Researcher: The binder covers an edge strand, a loop and the adjoining helices of a bacterial ParE-like toxin domain, from a type II toxin-antitoxin system.

Target sequence: MKIFQMMRFKNYAKKLPRHFQQVVLDAVEDIMANPDAGELKKGDLAGFRVHKFTMGRQLILMAYKVENDSLVLYQAGPHENFYKNLKRYLKEIGG

Starting 64-residue minibinder: MKIEILEKTEDRIIIIVSYGPDPREASLPFRLGILFAFHNPFMILVEFNPKERKIKLTWVRDNQ

Structure prediction before any mutation:
């Protein structure tokens, strides 16, 4: 299995305190162990899966794709505006 | 745990880490590899080969 991270995912993760970076790494290891764990999305986000995990007292969403034995990490963040922000990001990187 | 450096240039670092029979031993090099990319101007590709008990870590400079 191959794992890639997109720039938006990296930029979110690098700003976190070290102990929260470990929580994000735990979530990444969880979807590596079970790539189908995230909810498969439809419509404009067809092909994306979203995994949910708790960080501190917040629910955090992580959007990813599984393609050709590759796990591509696109975005992480709180539920508020998550899907709106993801759709905007996808237009910016590929139209 | 054994580490083999395949490439180390200004723009790219490639290593292979061989780990023991417990697959949980791959977690440490994986986590350290991604943490390095969080704190340095590199993007990372991680490739697991559990049959050979190897993890290949590729960092590519991300400012171009």
């Amino acid at each position: 299995m191959k794992i890639f991270q997109m720039m938006r995912f990296k930029n979110y993760a690098k700003k976190l305190p070290r102990h929260f970076q470990q929580v994000v790494l735990d979530a990444v290891e969880d979807i590596m162990a079970n790539p189908d764990a995230g909810e498969l999305k439809k419509g404009d986000l067809a092909g994306f899966r979203v995994h949910k995990f708790t960080m501190g007292r917040q629910l955090i969403l992580m959007a990813y794709k599984v393609e050709n034995d590759s796990l591509v990490l696109y975005q992480a963040g709180p539920h508020e505006n998550f899907y709106k922000n993801l759709k905007r990001y996808l237009k910016e990187i590929g139209g | 745990m054994k580490i083999e450096i395949l490439e180390k240039t200004e723009d790219r670092i490639i290593i292979i880490v061989s780990y023991g029979p417990d697959p949980r031993e791959a977690s440490l090099p994986f986590r350290l590899g991604i943490l390095f990319a969080f704190h340095n101007p590199f993007m990372i590709l991680v490739e697991f080969n559990p049959k050979e008990r190897k993890i290949k870590l590729t960092w590519v400079r991300d400012n171009q």

Modeller: The binder's first helix lies against the target's helices, and its third strand pairs with the target's strand. All structures and binding effects here are computed, not measured. Each variant is compared with the parent sequence, meaning the best design so far.

Researcher: Could E47F cost the binder some of its grip?

Modeller: Yes, the predicted grip loosens. Glu47, on the binder's third strand, rests against target Lys2, as does phenylalanine. Losing a negative charge beside that lysine probably matters.

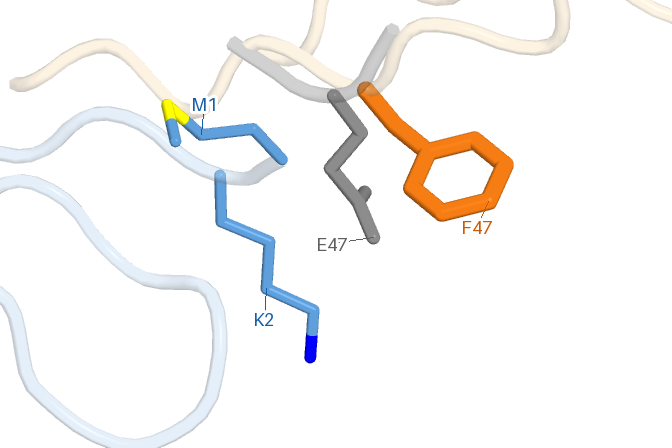
E47F beside target Met1 and Lys2, with the old side chain gray, the new one orange and target residues blue. Throughout, dashed lines are the polar contacts of just the one model drawn; the text goes by what most predictions agree on, which may be fewer bonds.

Researcher: Does the R31V variant bind more tightly than the parent sequence?

Modeller: No, less tightly, by prediction. From the binder's helix, Arg31 forms salt bridges with target Asp26 and Glu29, hydrogen-bonds to Gln22 and lies against Leu25. Valine has neither the reach nor the charge, though this variant cannot be placed reliably.

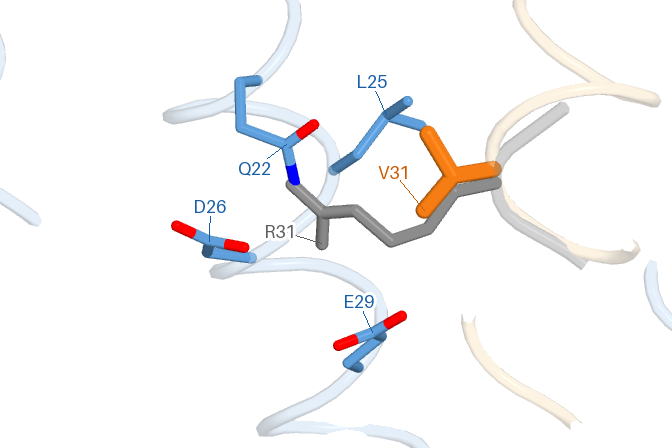
R31V with target Gln22, Leu25, Asp26 and Glu29.

Researcher: Suppose I claim that I34V makes a better binder. Do you agree?

Modeller: I agree, it is predicted to bind better, and I34V joins the parent sequence. Both side chains at this helix position touch target Leu25, so the contacts don't explain the gain.

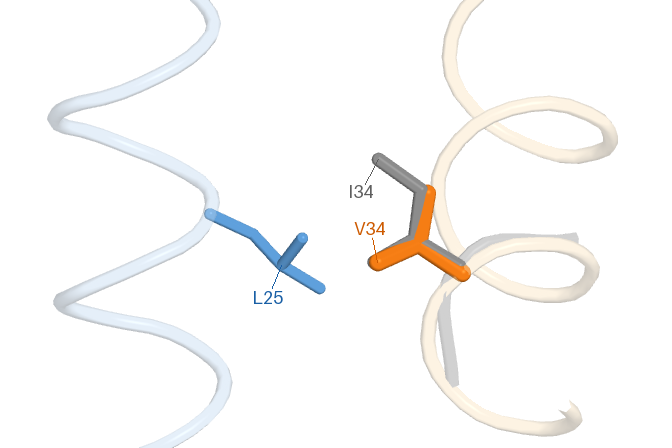
I34V with target Leu25.

Researcher: After D62M, does the binder attach better than before?

Modeller: No, it is expected to attach less well. The binder's loop residue Asp62 touches target Met7 and forms a salt bridge with Lys10. Methionine touches both but is uncharged, which likely explains the loss.

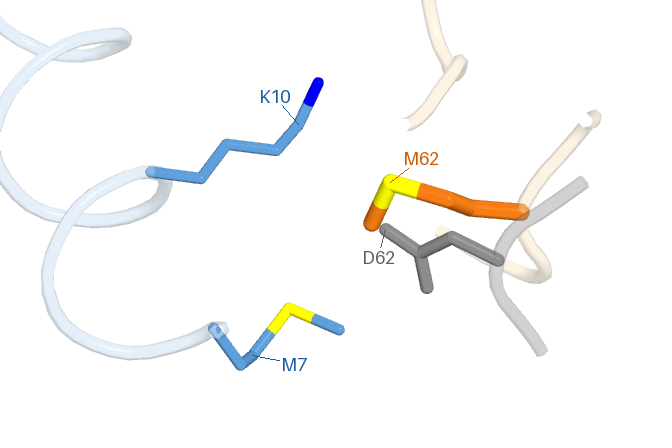
D62M with target Met7 and Lys10.

Researcher: Should I expect V46W to leave binding intact, or change it?

Modeller: Expect a large change for the worse. Binder Val46 pairs backbone to backbone with target Ile3 and also nestles against it. The variant's placement is uncertain, but a bulky indole may disrupt that strand pairing.

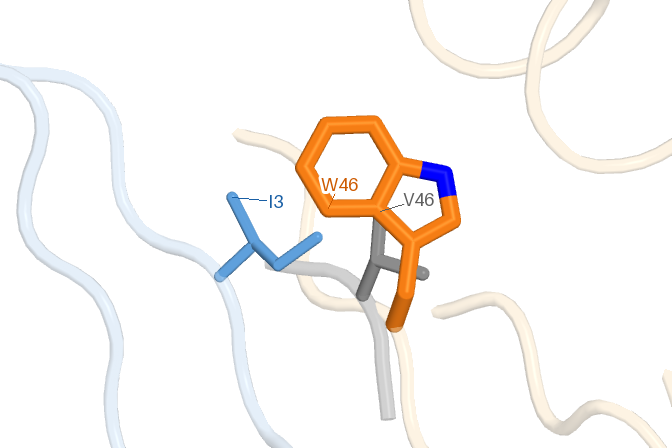
V46W with target Ile3.

Researcher: Can F30K be regarded as beneficial for engaging the target?

Modeller: No, it is predicted to be highly detrimental. Phe30, on the binder's helix, covers target Val28, Glu29 and Met32. No dependable arrangement emerges with lysine, whose charge presumably suits this largely nonpolar patch poorly.

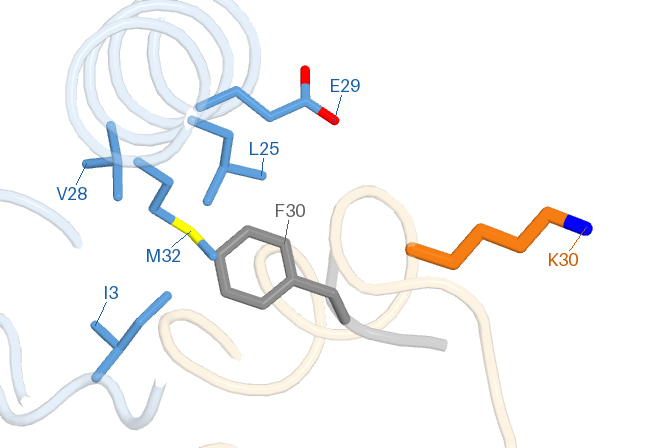
F30K with target Val28, Glu29 and Met32.

Researcher: Could R31Y loosen the binder's hold?

Modeller: Yes, the modelled hold loosens greatly. Tyrosine still touches target Gln22 and Leu25, but loses the hydrogen bonds to Gln22 and replaces the salt bridges to Asp26 and Glu29 with hydrogen bonds. That acidic pair appears to want a positive charge.

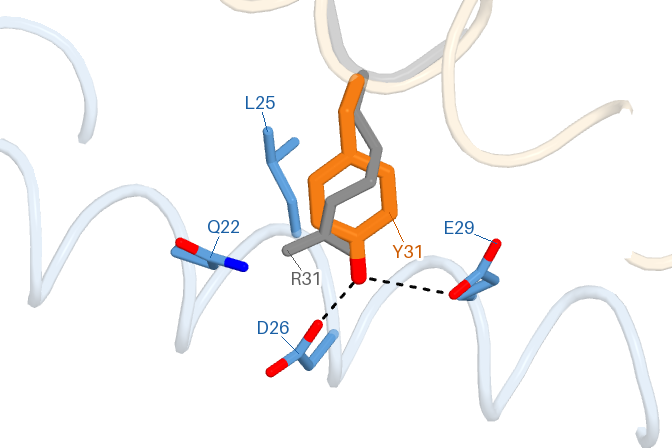
R31Y with target Gln22, Leu25, Asp26 and Glu29.

Researcher: Does the D62Y variant bind more tightly than the parent sequence?

Modeller: No, far less tightly in the prediction. Like methionine, tyrosine cannot keep aspartate's salt bridge to target Lys10. Its ring may also fit badly, but there is no trustworthy bound structure to show that.

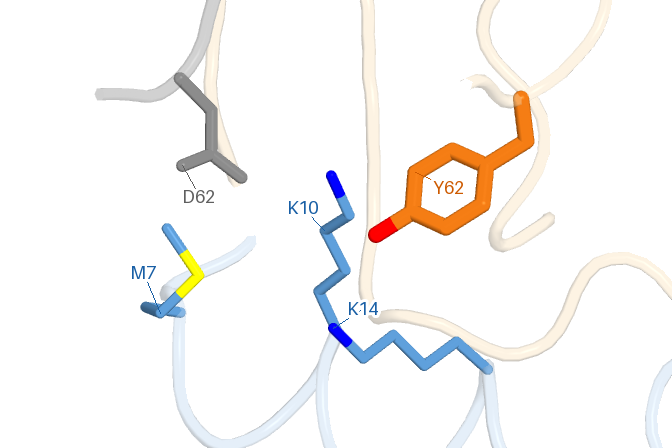
D62Y laid onto the parent's pose, with target Met7, Lys10 and Lys14.

Researcher: My claim is that R31Q makes a better binder. Agree or disagree?

Modeller: Disagree; computed binding is much worse. Glutamine hydrogen-bonds to target Gln22, Asp26 and Glu29 and touches Leu25, so arginine's partners remain but its salt bridges go. Other contacts shift too, with binder Leu35 and Phe38 leaving target Gln21. Polarity alone seems insufficient here.

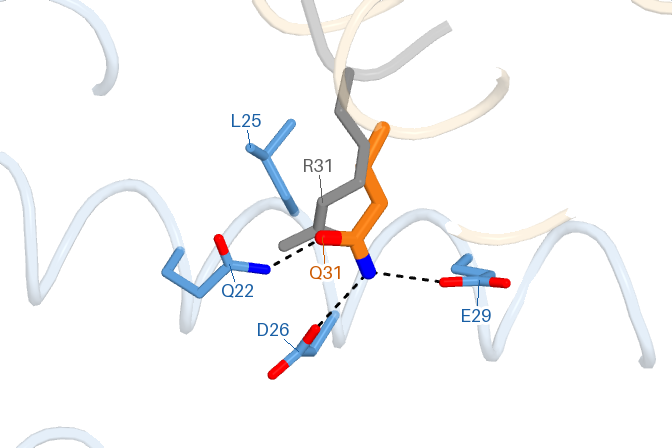
R31Q with target Gln22, Leu25, Asp26 and Glu29.

Researcher: Would you say the binder attaches better after F30L?

Modeller: No, it is predicted to attach far less well. Leucine keeps target Glu29 and Met32 but misses Val28. Along the helix, binder Leu35 loses target Leu25, and binder His39 loses target Arg18. The patch may need the ring's breadth as well as its hydrophobicity.

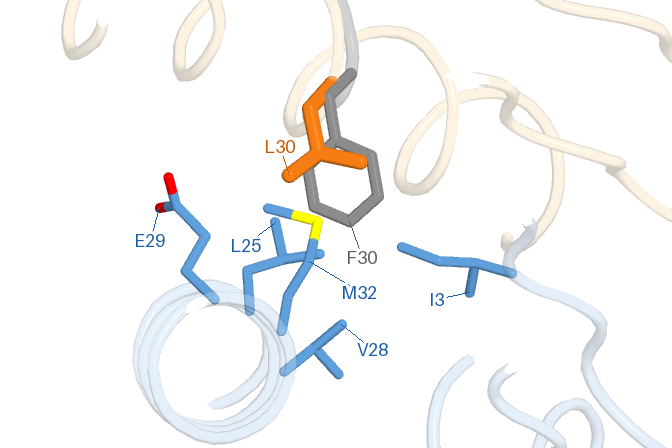
F30L with target Leu25, Val28, Glu29 and Met32.

Researcher: Should F38Q change binding, or leave it intact?

Modeller: It leaves predicted binding about intact. Phe38, on the binder's helix, contacts target Phe9, Ala13, Lys14 and Gln21. Of these, glutamine keeps only Lys14, but a new hydrogen bond to target Gln5 may compensate.

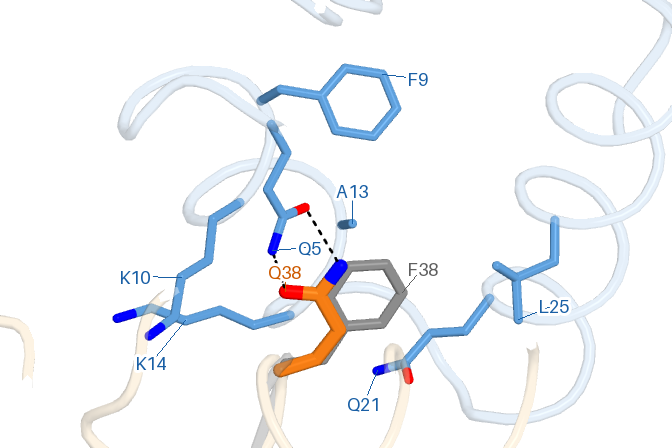
F38Q with target Gln5, Phe9, Ala13, Lys14 and Gln21.

Researcher: Can I44V be counted as a beneficial substitution?

Modeller: No, it is computed to make little difference, so the parent sequence stays. Ile44, on the binder's strand, leans on target Gln5, whereas valine only grazes Ile3, Phe4 and Gln5. That packing apparently contributes little.

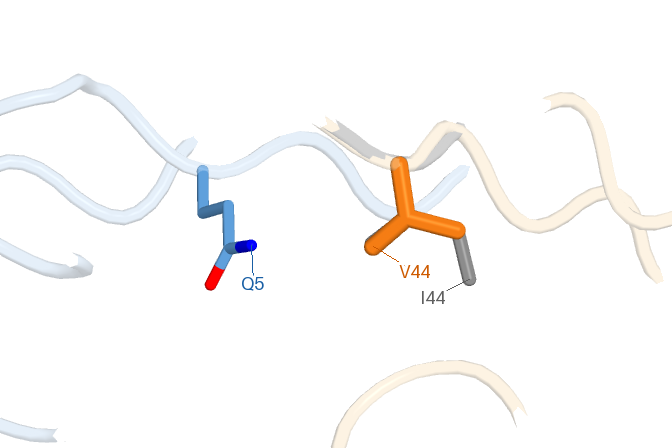
I44V with target Gln5.

Researcher: Could H39N cost the binder some grip?

Modeller: No, the predicted grip tightens, and H39N is carried forward. At the end of the binder's helix, His39 hydrogen-bonds to target Arg18 and Gln21. Asparagine keeps only the Gln21 bond, and binder Phe38 loses target Lys14, so the contacts leave this improvement unexplained.

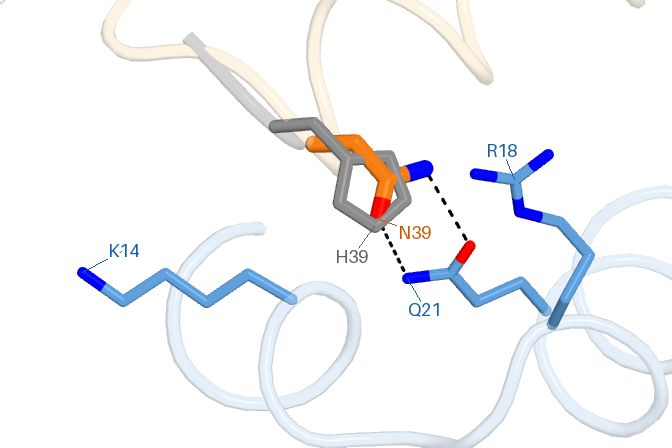
H39N with target Lys14, Arg18 and Gln21.

Researcher: Does the F38W variant bind more tightly than this parent sequence?

Modeller: Yes, more tightly as modelled, and the substitution is kept. Tryptophan retains target Ala13, Gln21 and Leu25, gives up Phe9, adds Lys14 and Val24, and hydrogen-bonds to Gln5. It plausibly combines phenylalanine's aromatic packing with the polar link that glutamine makes.

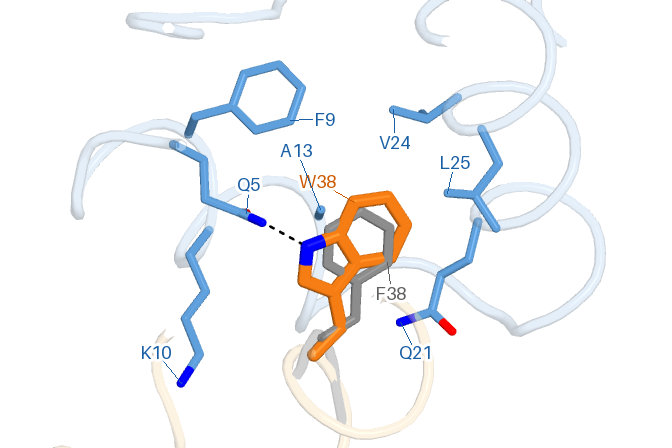
F38W with target Gln5, Ala13, Gln21, Val24 and Leu25.

Researcher: Suppose I claim that R31Q improves the updated parent sequence. Do you agree?

Modeller: I disagree; predicted binding is worse. Glutamine again hydrogen-bonds to target Gln22, Asp26 and Glu29 without arginine's salt bridges. The penalty is milder with binder Asn39 and Trp38 present, but charge still seems to matter.

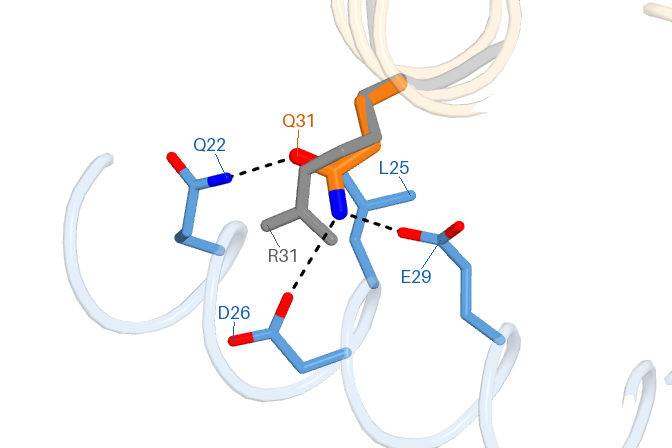
R31Q with target Gln22, Leu25, Asp26 and Glu29.

Researcher: After F42E, does the binder attach better?

Modeller: No, it is expected to attach much less well. The backbone of Phe42, on the binder's strand, hydrogen-bonds to target Lys10, which glutamate scarcely reaches despite its opposite charge. Binder Met43 also loses target Gln5 and Met7, and binder Asn39 loses target Gln21, though some contacts form elsewhere. Perhaps the ring holds the local backbone in place.

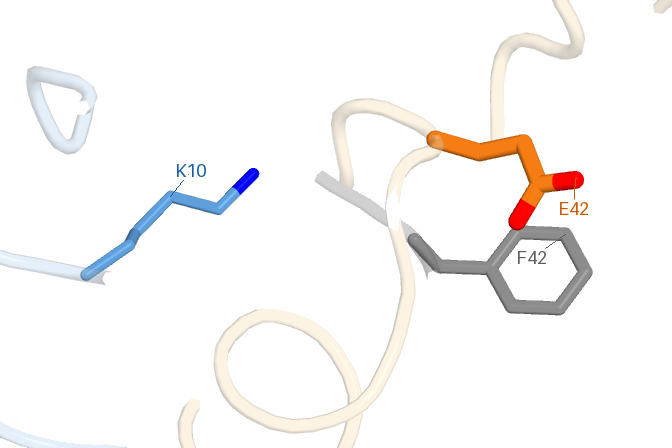
F42E with target Lys10.

Researcher: Which design comes out best overall?

Modeller: The one carrying I34V, H39N and F38W. It is predicted to bind far better than the starting design, with a confidently modelled interface.

Final sequence: MKIEILEKTEDRIIIIVSYGPDPREASLPFRLGVLFAWNNPFMILVEFNPKERKIKLTWVRDNQ

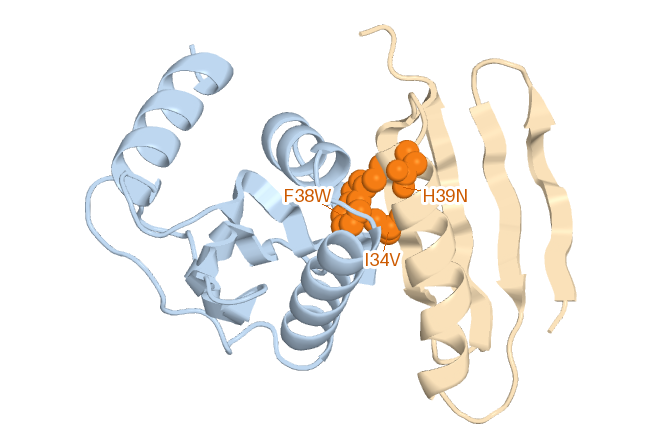
The whole final complex, with the target pale blue, the binder pale orange and the side chains changed by I34V, H39N and F38W as orange spheres.

Researcher: What does this target want from a binder?

Modeller: On the binder's helix, the predictions favor a broad ring at Phe30 over target Val28 and Met32, and a long, positive side chain at Arg31 facing target Asp26 and Glu29. They favor binder Trp38, an aromatic that can also hydrogen-bond to target Gln5, and, for unclear reasons, the smaller Val34 and Asn39.

Elsewhere, they favor compact Val46 in the binder's strand, which with Phe48 pairs along target Ile3 and Met1. They prefer acidic Glu47 and Asp62 beside target Lys2 and Lys10 respectively, and keeping binder Phe42, while position 44 tolerates valine. They argue against neutralizing those charged positions, shrinking or charging position 30, crowding position 46, or putting glutamate at 42 merely because a target lysine is near.